Mutations in a minibinder against a Spirochaetota peptidoglycan binding-like domain-containing protein

The target was a peptidoglycan binding-like domain-containing protein from Spirochaetota, or possibly one domain of it: MEKEEILKVQEACNLILNKKLGEDGIWGPKTKEALMELQKEIKVTPDGIYGPKTKNGIGIKISELFLKAESLKAYFTGSSGSSQVSSNINDFM

The starting design was a minibinder of 93 residues: MDEKLLKKLSKEYDRIVSKEKASKKDYKSLESLIIEFVEGSSPSMDEVEEVHKRMVSIYEKHMDNDALLDNPHDVFMSFFFMFMTAAFAKAAQ

Predicted structure:
Amino acid sequence: MEKEEILKVQEACNLILNKKLGEDGIWGPKTKEALMELQKEIKVTPDGIYGPKTKNGIGIKISELFLKAESLKAYFTGSSGSSQVSSNINDFM
Amino acid sequence: MDEKLLKKLSKEYDRIVSKEKASKKDYKSLESLIIEFVEGSSPSMDEVEEVHKRMVSIYEKHMDNDALLDNPHDVFMSFFFMFMTAAFAKAAQ
């Protein structure tokens, strides 16, 4: 695995599972253990191997979290349960 | 939420996801139904989240069928993008 891939796995585990992995791009036992837990959450084989099915499942899980955040944002910032949804995706780049 | 339009959208999405390769005509059909649903339902962000969960469930039904190659993921991500674009545009009105 490339350093960038390891870093993205660590970031995803921290975001999705509320882990506190070091986001250092270094593969260790804690990173593998967290990946196995993440694989269970996204319903793929929990073998600790970062493959295409795991990558795809993480992306789908992130889309779920994105929409949950948008729903909560609409609730806490709206006066009638309606709010302007952000169309500026560049805010996340 | 318009349950008849949601059922129609879900059936078409499931049909398209279950192919080895969605066609240009398939994506146009899906886009048309997305627009019809969004215009007919004016979904809240909670309802957008519910539709998303349904599409994830349909994806998960097909995700382990290796005969479908990358099609379930490709259709899901295209649906997600088209649906979010339409729903955000409607909410901004």
């Amino acid at each position: 695995m490339e350093k960038e891939e390891i870093l993205k796995v660590q970031e995803a585990c921290n975001l999705i599972l509320n882990k506190k992995l070091g986001e250092d791009g270094i593969w260790g036992p804690k990173t593998k253990e967290a990946l196995m837990e993440l694989q269970k959450e996204i319903k793929v084989t929990p073998d600790g191997i970062y493959g295409p099915k795991t990558k795809n499942g993480i992306g789908i899980k992130i889309s779920e979290l994105f929409l949950k955040a948008e729903s909560l944002k609409a609730y806490f910032t709206g006066s009638s349960g309606s709010s302007q949804v952000s169309s500026n995706i560049n805010d996340f780049m | 939420m318009d349950e008849k339009l949601l059922k129609k959208l879900s059936k078409e999405y499931d049909r398209i996801v279950s192919k080895e390769k969605a066609s240009k005509k398939d994506y146009k059909s899906l886009e048309s139904l997305i627009i019809e649903f969004v215009e007919g339902s004016s979904p809240s962000m909670d309802e957008v989240e519910e539709v998303h969960k349904r599409m994830v469930s349909i994806y998960e039904k097909h995700m382990d069928n290796d005969a479908l190659l990358d099609n379930p993921h490709d259709v899901f991500m295209s649906f997600f993008f088209m649906f979010m674009t339409a729903a955000f545009a409607k909410a901004a009105q």

The site lay mostly on a helical stretch of the target, where the nonpolar I60, F66 and L67 sat among the polar N56, S63, E64 and S71. Target lysines K53 and K68, with K43 on a loop, supplied positive charge. The binder faced this surface with helices 3 and 4 and the loop between them. Each variant was made from the working design, meaning the best one up to that point. All structures and outcomes here were computed, and none was measured in an assay.

V56M and F80Y were tried together on the starting design. Binder V56, in helix 3, had rested on target I60, and F80, in helix 4, on target S63, F66 and L67. Predicted affinity was lower, and both mutations were dropped. The variant could not be placed reliably on the target. A longer side chain at 56 or a buried hydroxyl at 80 may have been responsible.

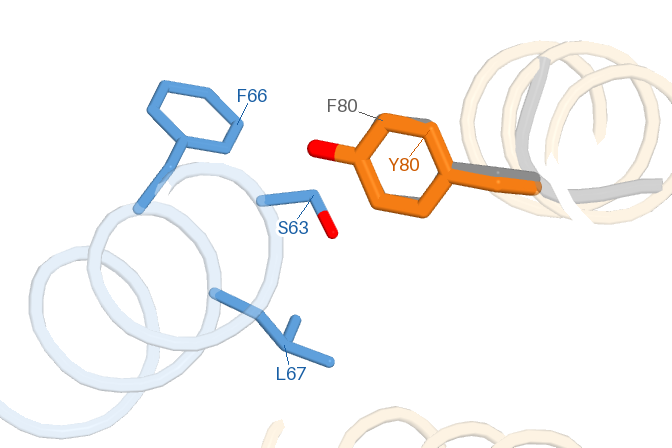
F80Y is shown with the old side chain in gray, the new one in orange, and target S63, F66 and L67 in blue. Each close-up shows one of several predicted models, with close polar atoms joined by dashes; some don't hold up in repeat predictions, and the text doesn't count them.

H73F replaced a helix 4 histidine that lay against target N56. The mutation was expected to enhance affinity and entered the working design. Phenylalanine kept that contact and also reached target I60, probably covering more of its nonpolar surface.

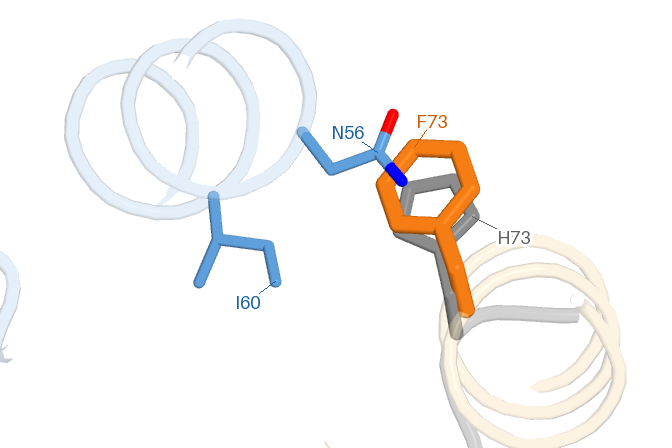
H73F is shown beside target N56 and I60.

F73I exchanged that ring, in contact with target N56 and I60, for a branched aliphatic side chain. It was predicted to be harmless but no improvement, so F73 stayed. Isoleucine touched the same residues, which suggested that aromaticity was not essential here.

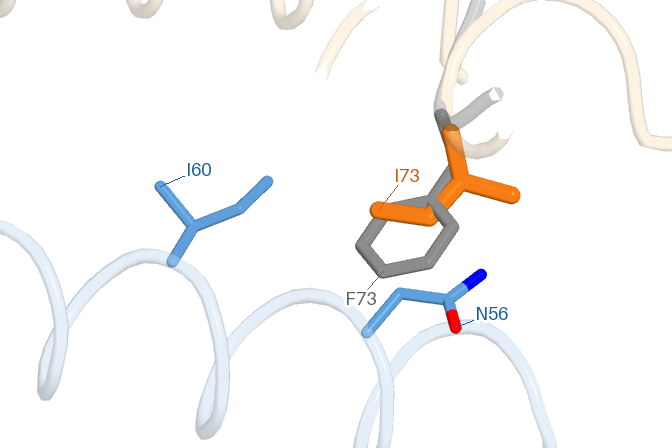
F73I is shown with target N56 and I60.

F73Q put a polar amide in place of the same ring over target N56 and I60. This variant was a much poorer predicted binder and had no dependable pose. Glutamine probably could not supply the hydrophobic contact that phenylalanine and isoleucine shared.

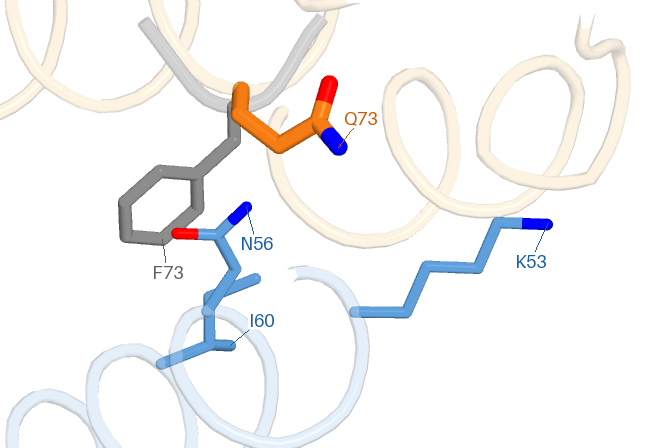
F73Q is shown near target K53, N56 and I60.

H52Y was paired with D64Q. Binder H52, in helix 3, had hydrogen bonded to target S63 and lain against S63, E64 and L67, while the binder's loop residue D64 formed a salt bridge with target K53. The pair was expected to hurt and was set aside. The binder shifted, with Y52 keeping the same neighbors but hydrogen bonding to the backbone of target I60 and E64, and Q64 only grazing target K43 and K53. Either the bulkier ring or the lost charge could explain the result.

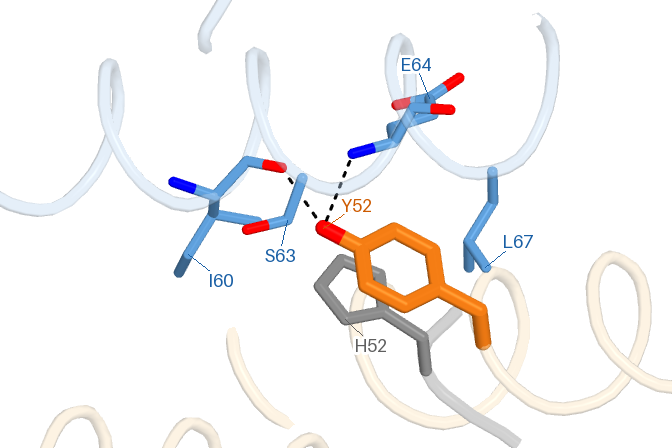
H52Y is shown among target I60, S63, E64 and L67.

V56Y placed a large ring where the binder's valine met target I60. Predicted affinity was far lower, and no convincing complex emerged. Taken with the variant containing V56M, this suggested little spare room at position 56.

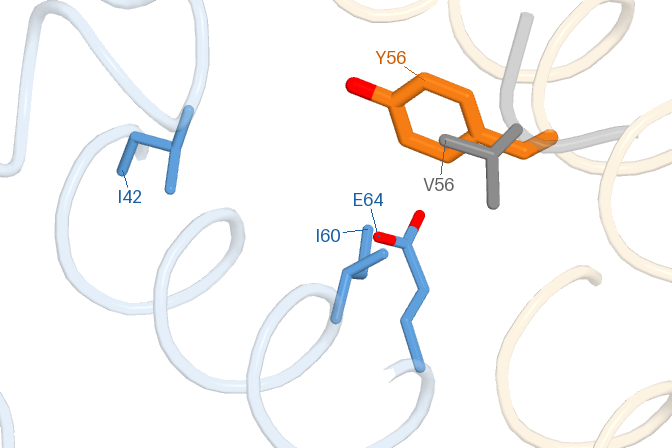
V56Y is shown with target I42, I60 and E64.

F76Q changed a helix 4 phenylalanine that also touched target I60. Predicted affinity was about the same, and the working design kept F76. Glutamine still reached target I60, although binder H52 lost its hydrogen bond to target S63. The large ring was apparently dispensable.

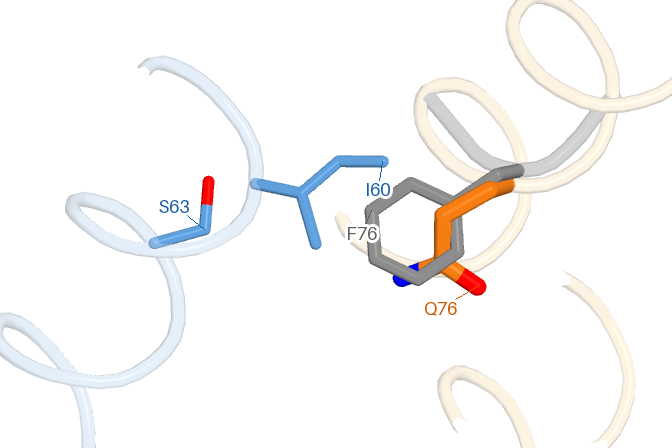
F76Q is shown next to target I60 and S63.

D66E and L68I were combined in helix 4, where D66 had formed a salt bridge with target K53 and L68 had no lasting contact. The pair was expected neither to help nor to hurt and was not kept. Neither new residue held a steady contact, so this salt bridge may have contributed little.

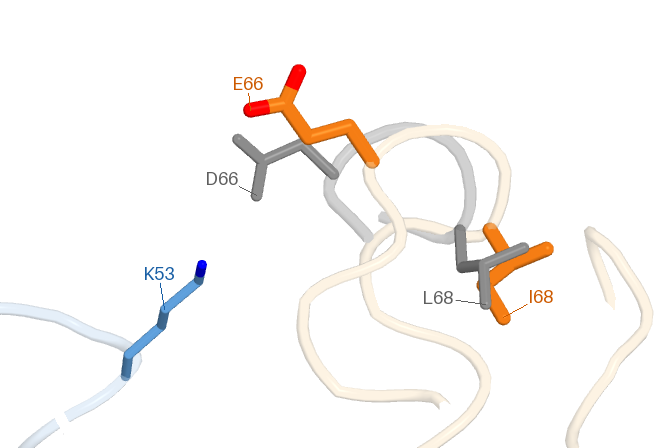
D66E and L68I are shown with target K53.

M63F altered the end of helix 3, where methionine leaned on target K43. It was predicted to be harmful. The ring only brushed target K43 and K53, and although binder V56 gained contact with target E64, the binder's own K53 came close to target K68. Looser packing and repulsion between those like charges may both have counted.

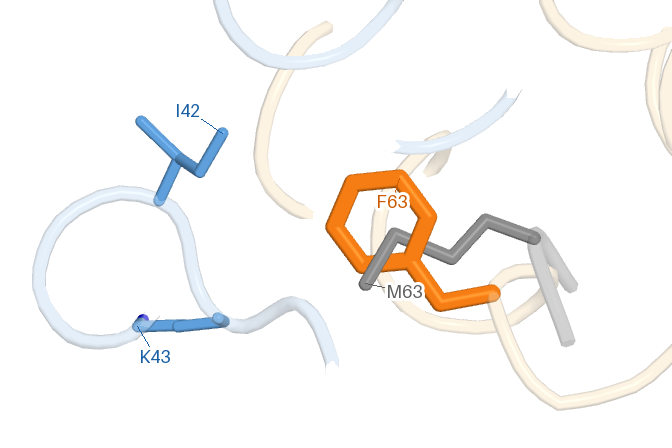
M63F is shown beside target I42 and K43.

Y59F removed the hydroxyl from a helix 3 tyrosine resting on target I60. This was expected to reduce affinity, and the binder's placement became uncertain. The hydroxyl seemed to matter, though the tyrosine's contacts did not reveal why.

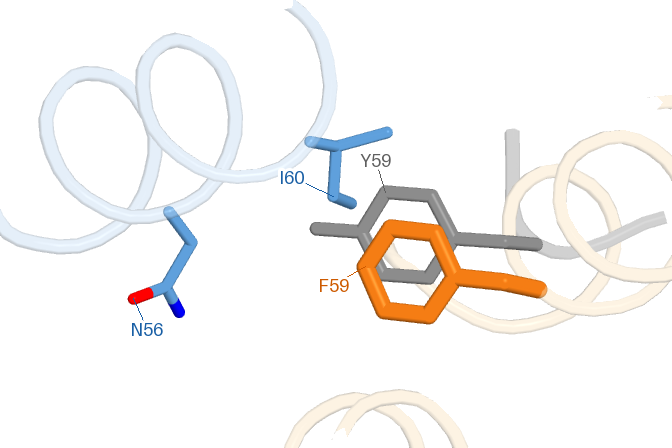
Y59F is shown with target N56 and I60.

F76L substituted a smaller hydrophobic residue for the helix 4 ring against target I60. The variant was a better predicted binder and became the working design. Leucine kept the contact, while binder H52 lost both its hydrogen bond and its packing with target S63. Since glutamine had merely matched phenylalanine, the gain may have come from reducing bulk while staying nonpolar.

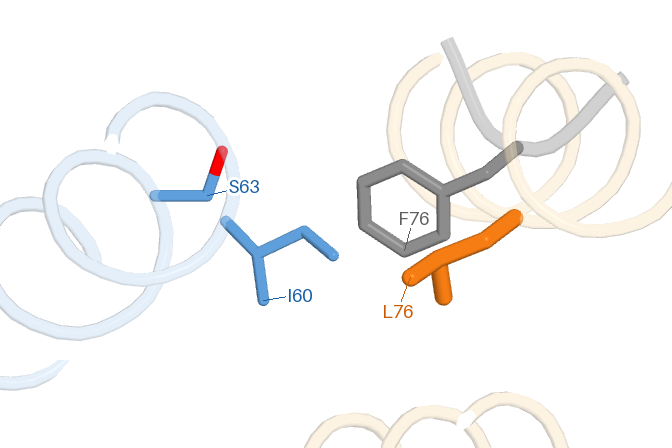
F76L is shown near target I60 and S63.

P72I replaced a helix 4 proline that had no stable contact with the target. Predicted affinity was higher, and the mutation was carried forward. Isoleucine made no stable contact either, but binder L69 now settled against target K53. Proline lacks the backbone amide hydrogen that helices use, so its removal plausibly made helix 4 more regular.

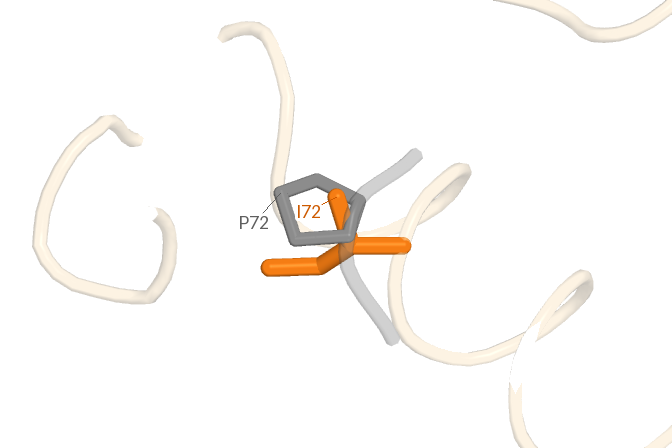
P72I is shown with no target residue close enough to draw.

F73H returned histidine to the position where phenylalanine covered target N56 and I60. The reversal was expected to hurt, and F73 remained. Histidine touched only target N56, again pointing to the value of nonpolar contact with target I60.

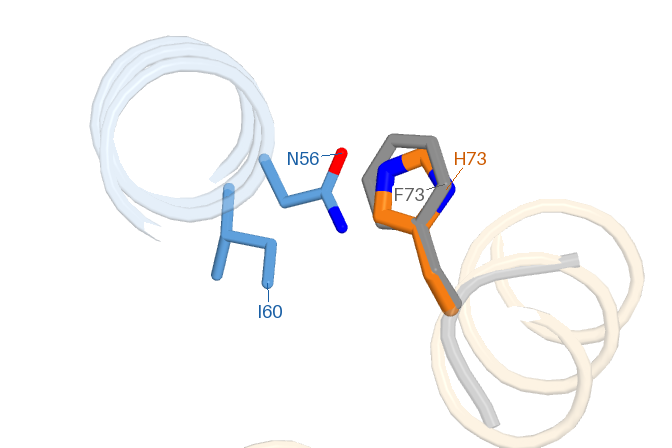
F73H is shown beside target N56 and I60.

M63Y came with F73M. By then binder M63 only skimmed target I42, K43, V44 and K53, whereas F73 lay on target N56 and I60. Predicted affinity fell sharply, and no reliable pose was found. A ring at 63 had been unfavorable before, but methionine at 73 was never tried alone, so the loss could not be assigned to either.

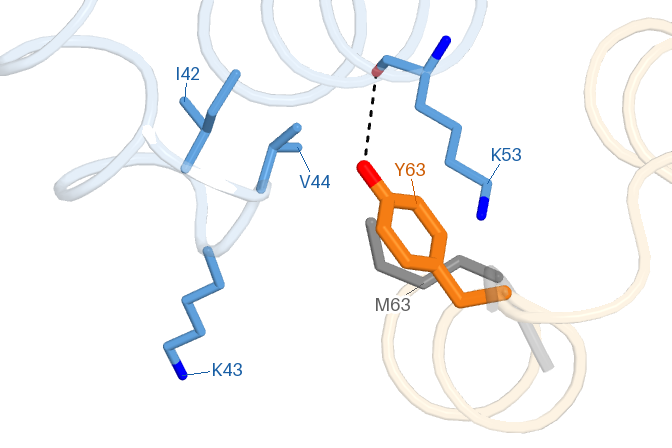
M63Y is shown among target I42, K43, V44 and K53.

Y59I swapped the tyrosine on target I60 for a shorter, branched residue. It was predicted to be very harmful. Isoleucine still touched target I60, but the binder moved. Binder M63 met target N56, and L69 gained contact with target P52 and a backbone hydrogen bond to target N56. Meanwhile, the salt bridges from binder E60 to target K43 and from binder D64 to target K53 broke, and F73 left target I60. Tyrosine probably helped set the register of the whole interface.

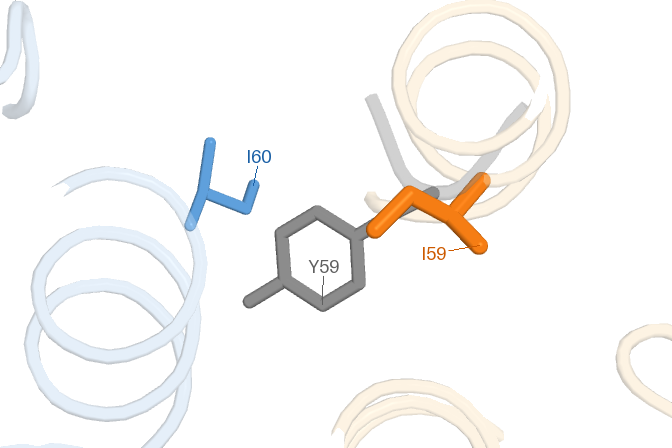
Y59I is shown with target I60, the old binder laid onto the new pose.

F73H was next combined with F88M, also in helix 4. F73 had contacted target N56 and I60, and F88 target S86 and I89. The variant was a far poorer predicted binder. H73 reached only target N56, M88 had no persistent partner, and binder E49 stopped packing against target K68. Because F73H alone had cost less, F88M probably added to the loss.

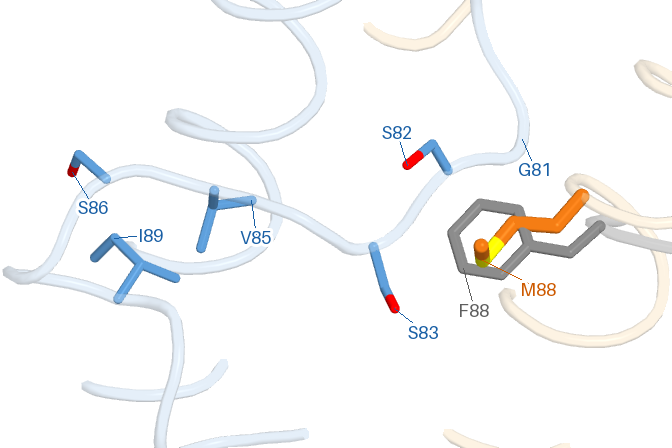
F88M is shown near the target stretch that includes V85, S86 and I89.

Y59E introduced a carboxylate where the tyrosine ring met target I60. It was expected to reduce affinity greatly, and the complex could not be modelled with confidence. A charge likely suited this nonpolar contact badly, and Y59 was retained.

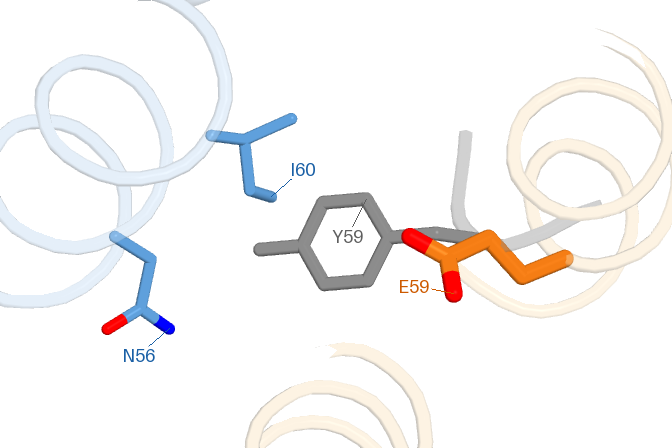
Y59E is shown with target N56 and I60, the variant laid onto the earlier design's pose.

D14K, in helix 1, and S42A, in a loop, changed binder residues with no steady hold on the target. Together they were predicted to be helpful, and both joined the working design. Neither new residue engaged the target, but binder V48 regained contact with target L67, and H52 its hydrogen bond to target S63. The effect was presumably indirect, and the contacts did not show which mutation produced it.

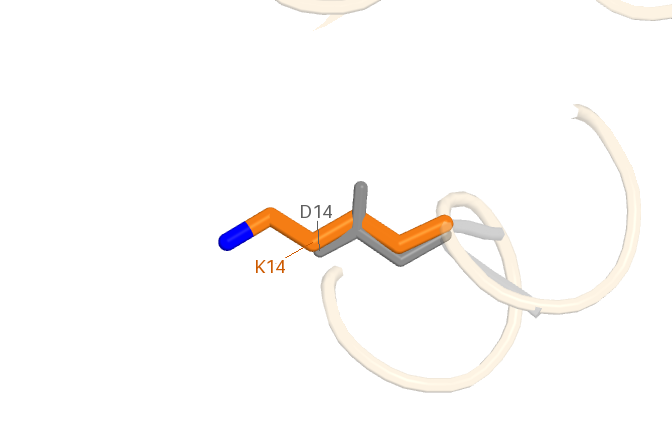
D14K is shown with no target residue within drawing range.

Y13F and M45L were made together. Binder Y13, in helix 1, had no regular target contact, while M45, in helix 3, spanned target E70, S71 and A74. Predicted affinity was lower, and the pair was discarded. L45 reached only target S71, binder V48 and E49 left target L67, and H52 lost its hydrogen bond to target S63. Leucine's shorter reach may have loosened this end, although an effect of Y13F could not be excluded.

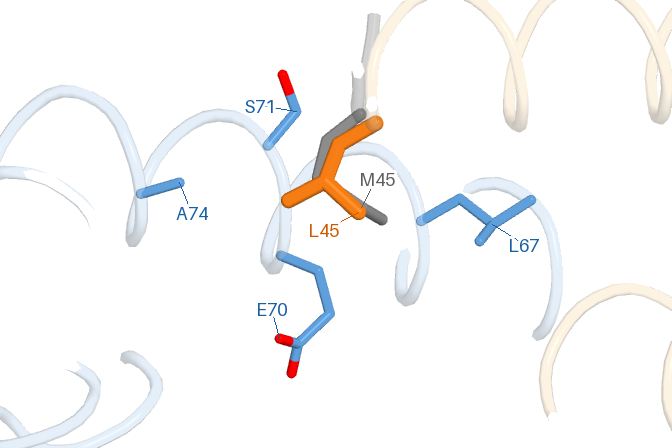
M45L is shown with target L67, E70, S71 and A74.

The best design carried D14K, S42A, P72I, H73F and F76L. It was a far better predicted binder than the starting design, with a confidently modelled interface: MDEKLLKKLSKEYKRIVSKEKASKKDYKSLESLIIEFVEGSAPSMDEVEEVHKRMVSIYEKHMDNDALLDNIFDVLMSFFFMFMTAAFAKAAQ

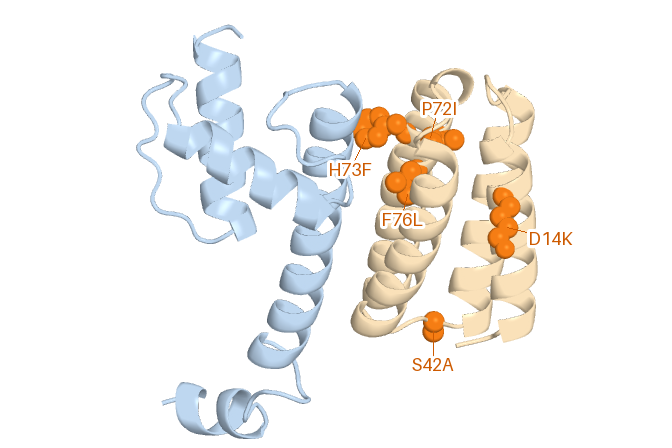
The whole final complex is shown with the target in pale blue, the binder in pale orange, and side chains that differ from the start as orange spheres.

The predictions favored a closely fitted, largely nonpolar cluster around target I60, formed by binder V56, Y59, F73, L76 and M77. They preferred a small residue at 56, tyrosine at 59, phenylalanine or isoleucine at 73, and leucine at 76. A second patch, around target F66 and L67, was covered by binder V48, H52, F80 and M84, with M45 and F88 reaching target E70. Of these, H52, F80, M45 and F88 were changed only in double mutants, so the case for keeping them was less direct, and V48 and M84 went untested.

At the rim, the favored design matched binder acids to target lysines, with E49 at K68, E60 at K43, and D64 and D66 at K53, though the D66 bridge appeared expendable. Binder D46 and H52 hydrogen bonded to target S71 and S63, respectively. Away from direct contact, the predictions favored isoleucine over proline at 72, and K14 together with A42. They argued against large rings at 56 and 63, histidine or glutamine at 73, and every replacement tried for Y59.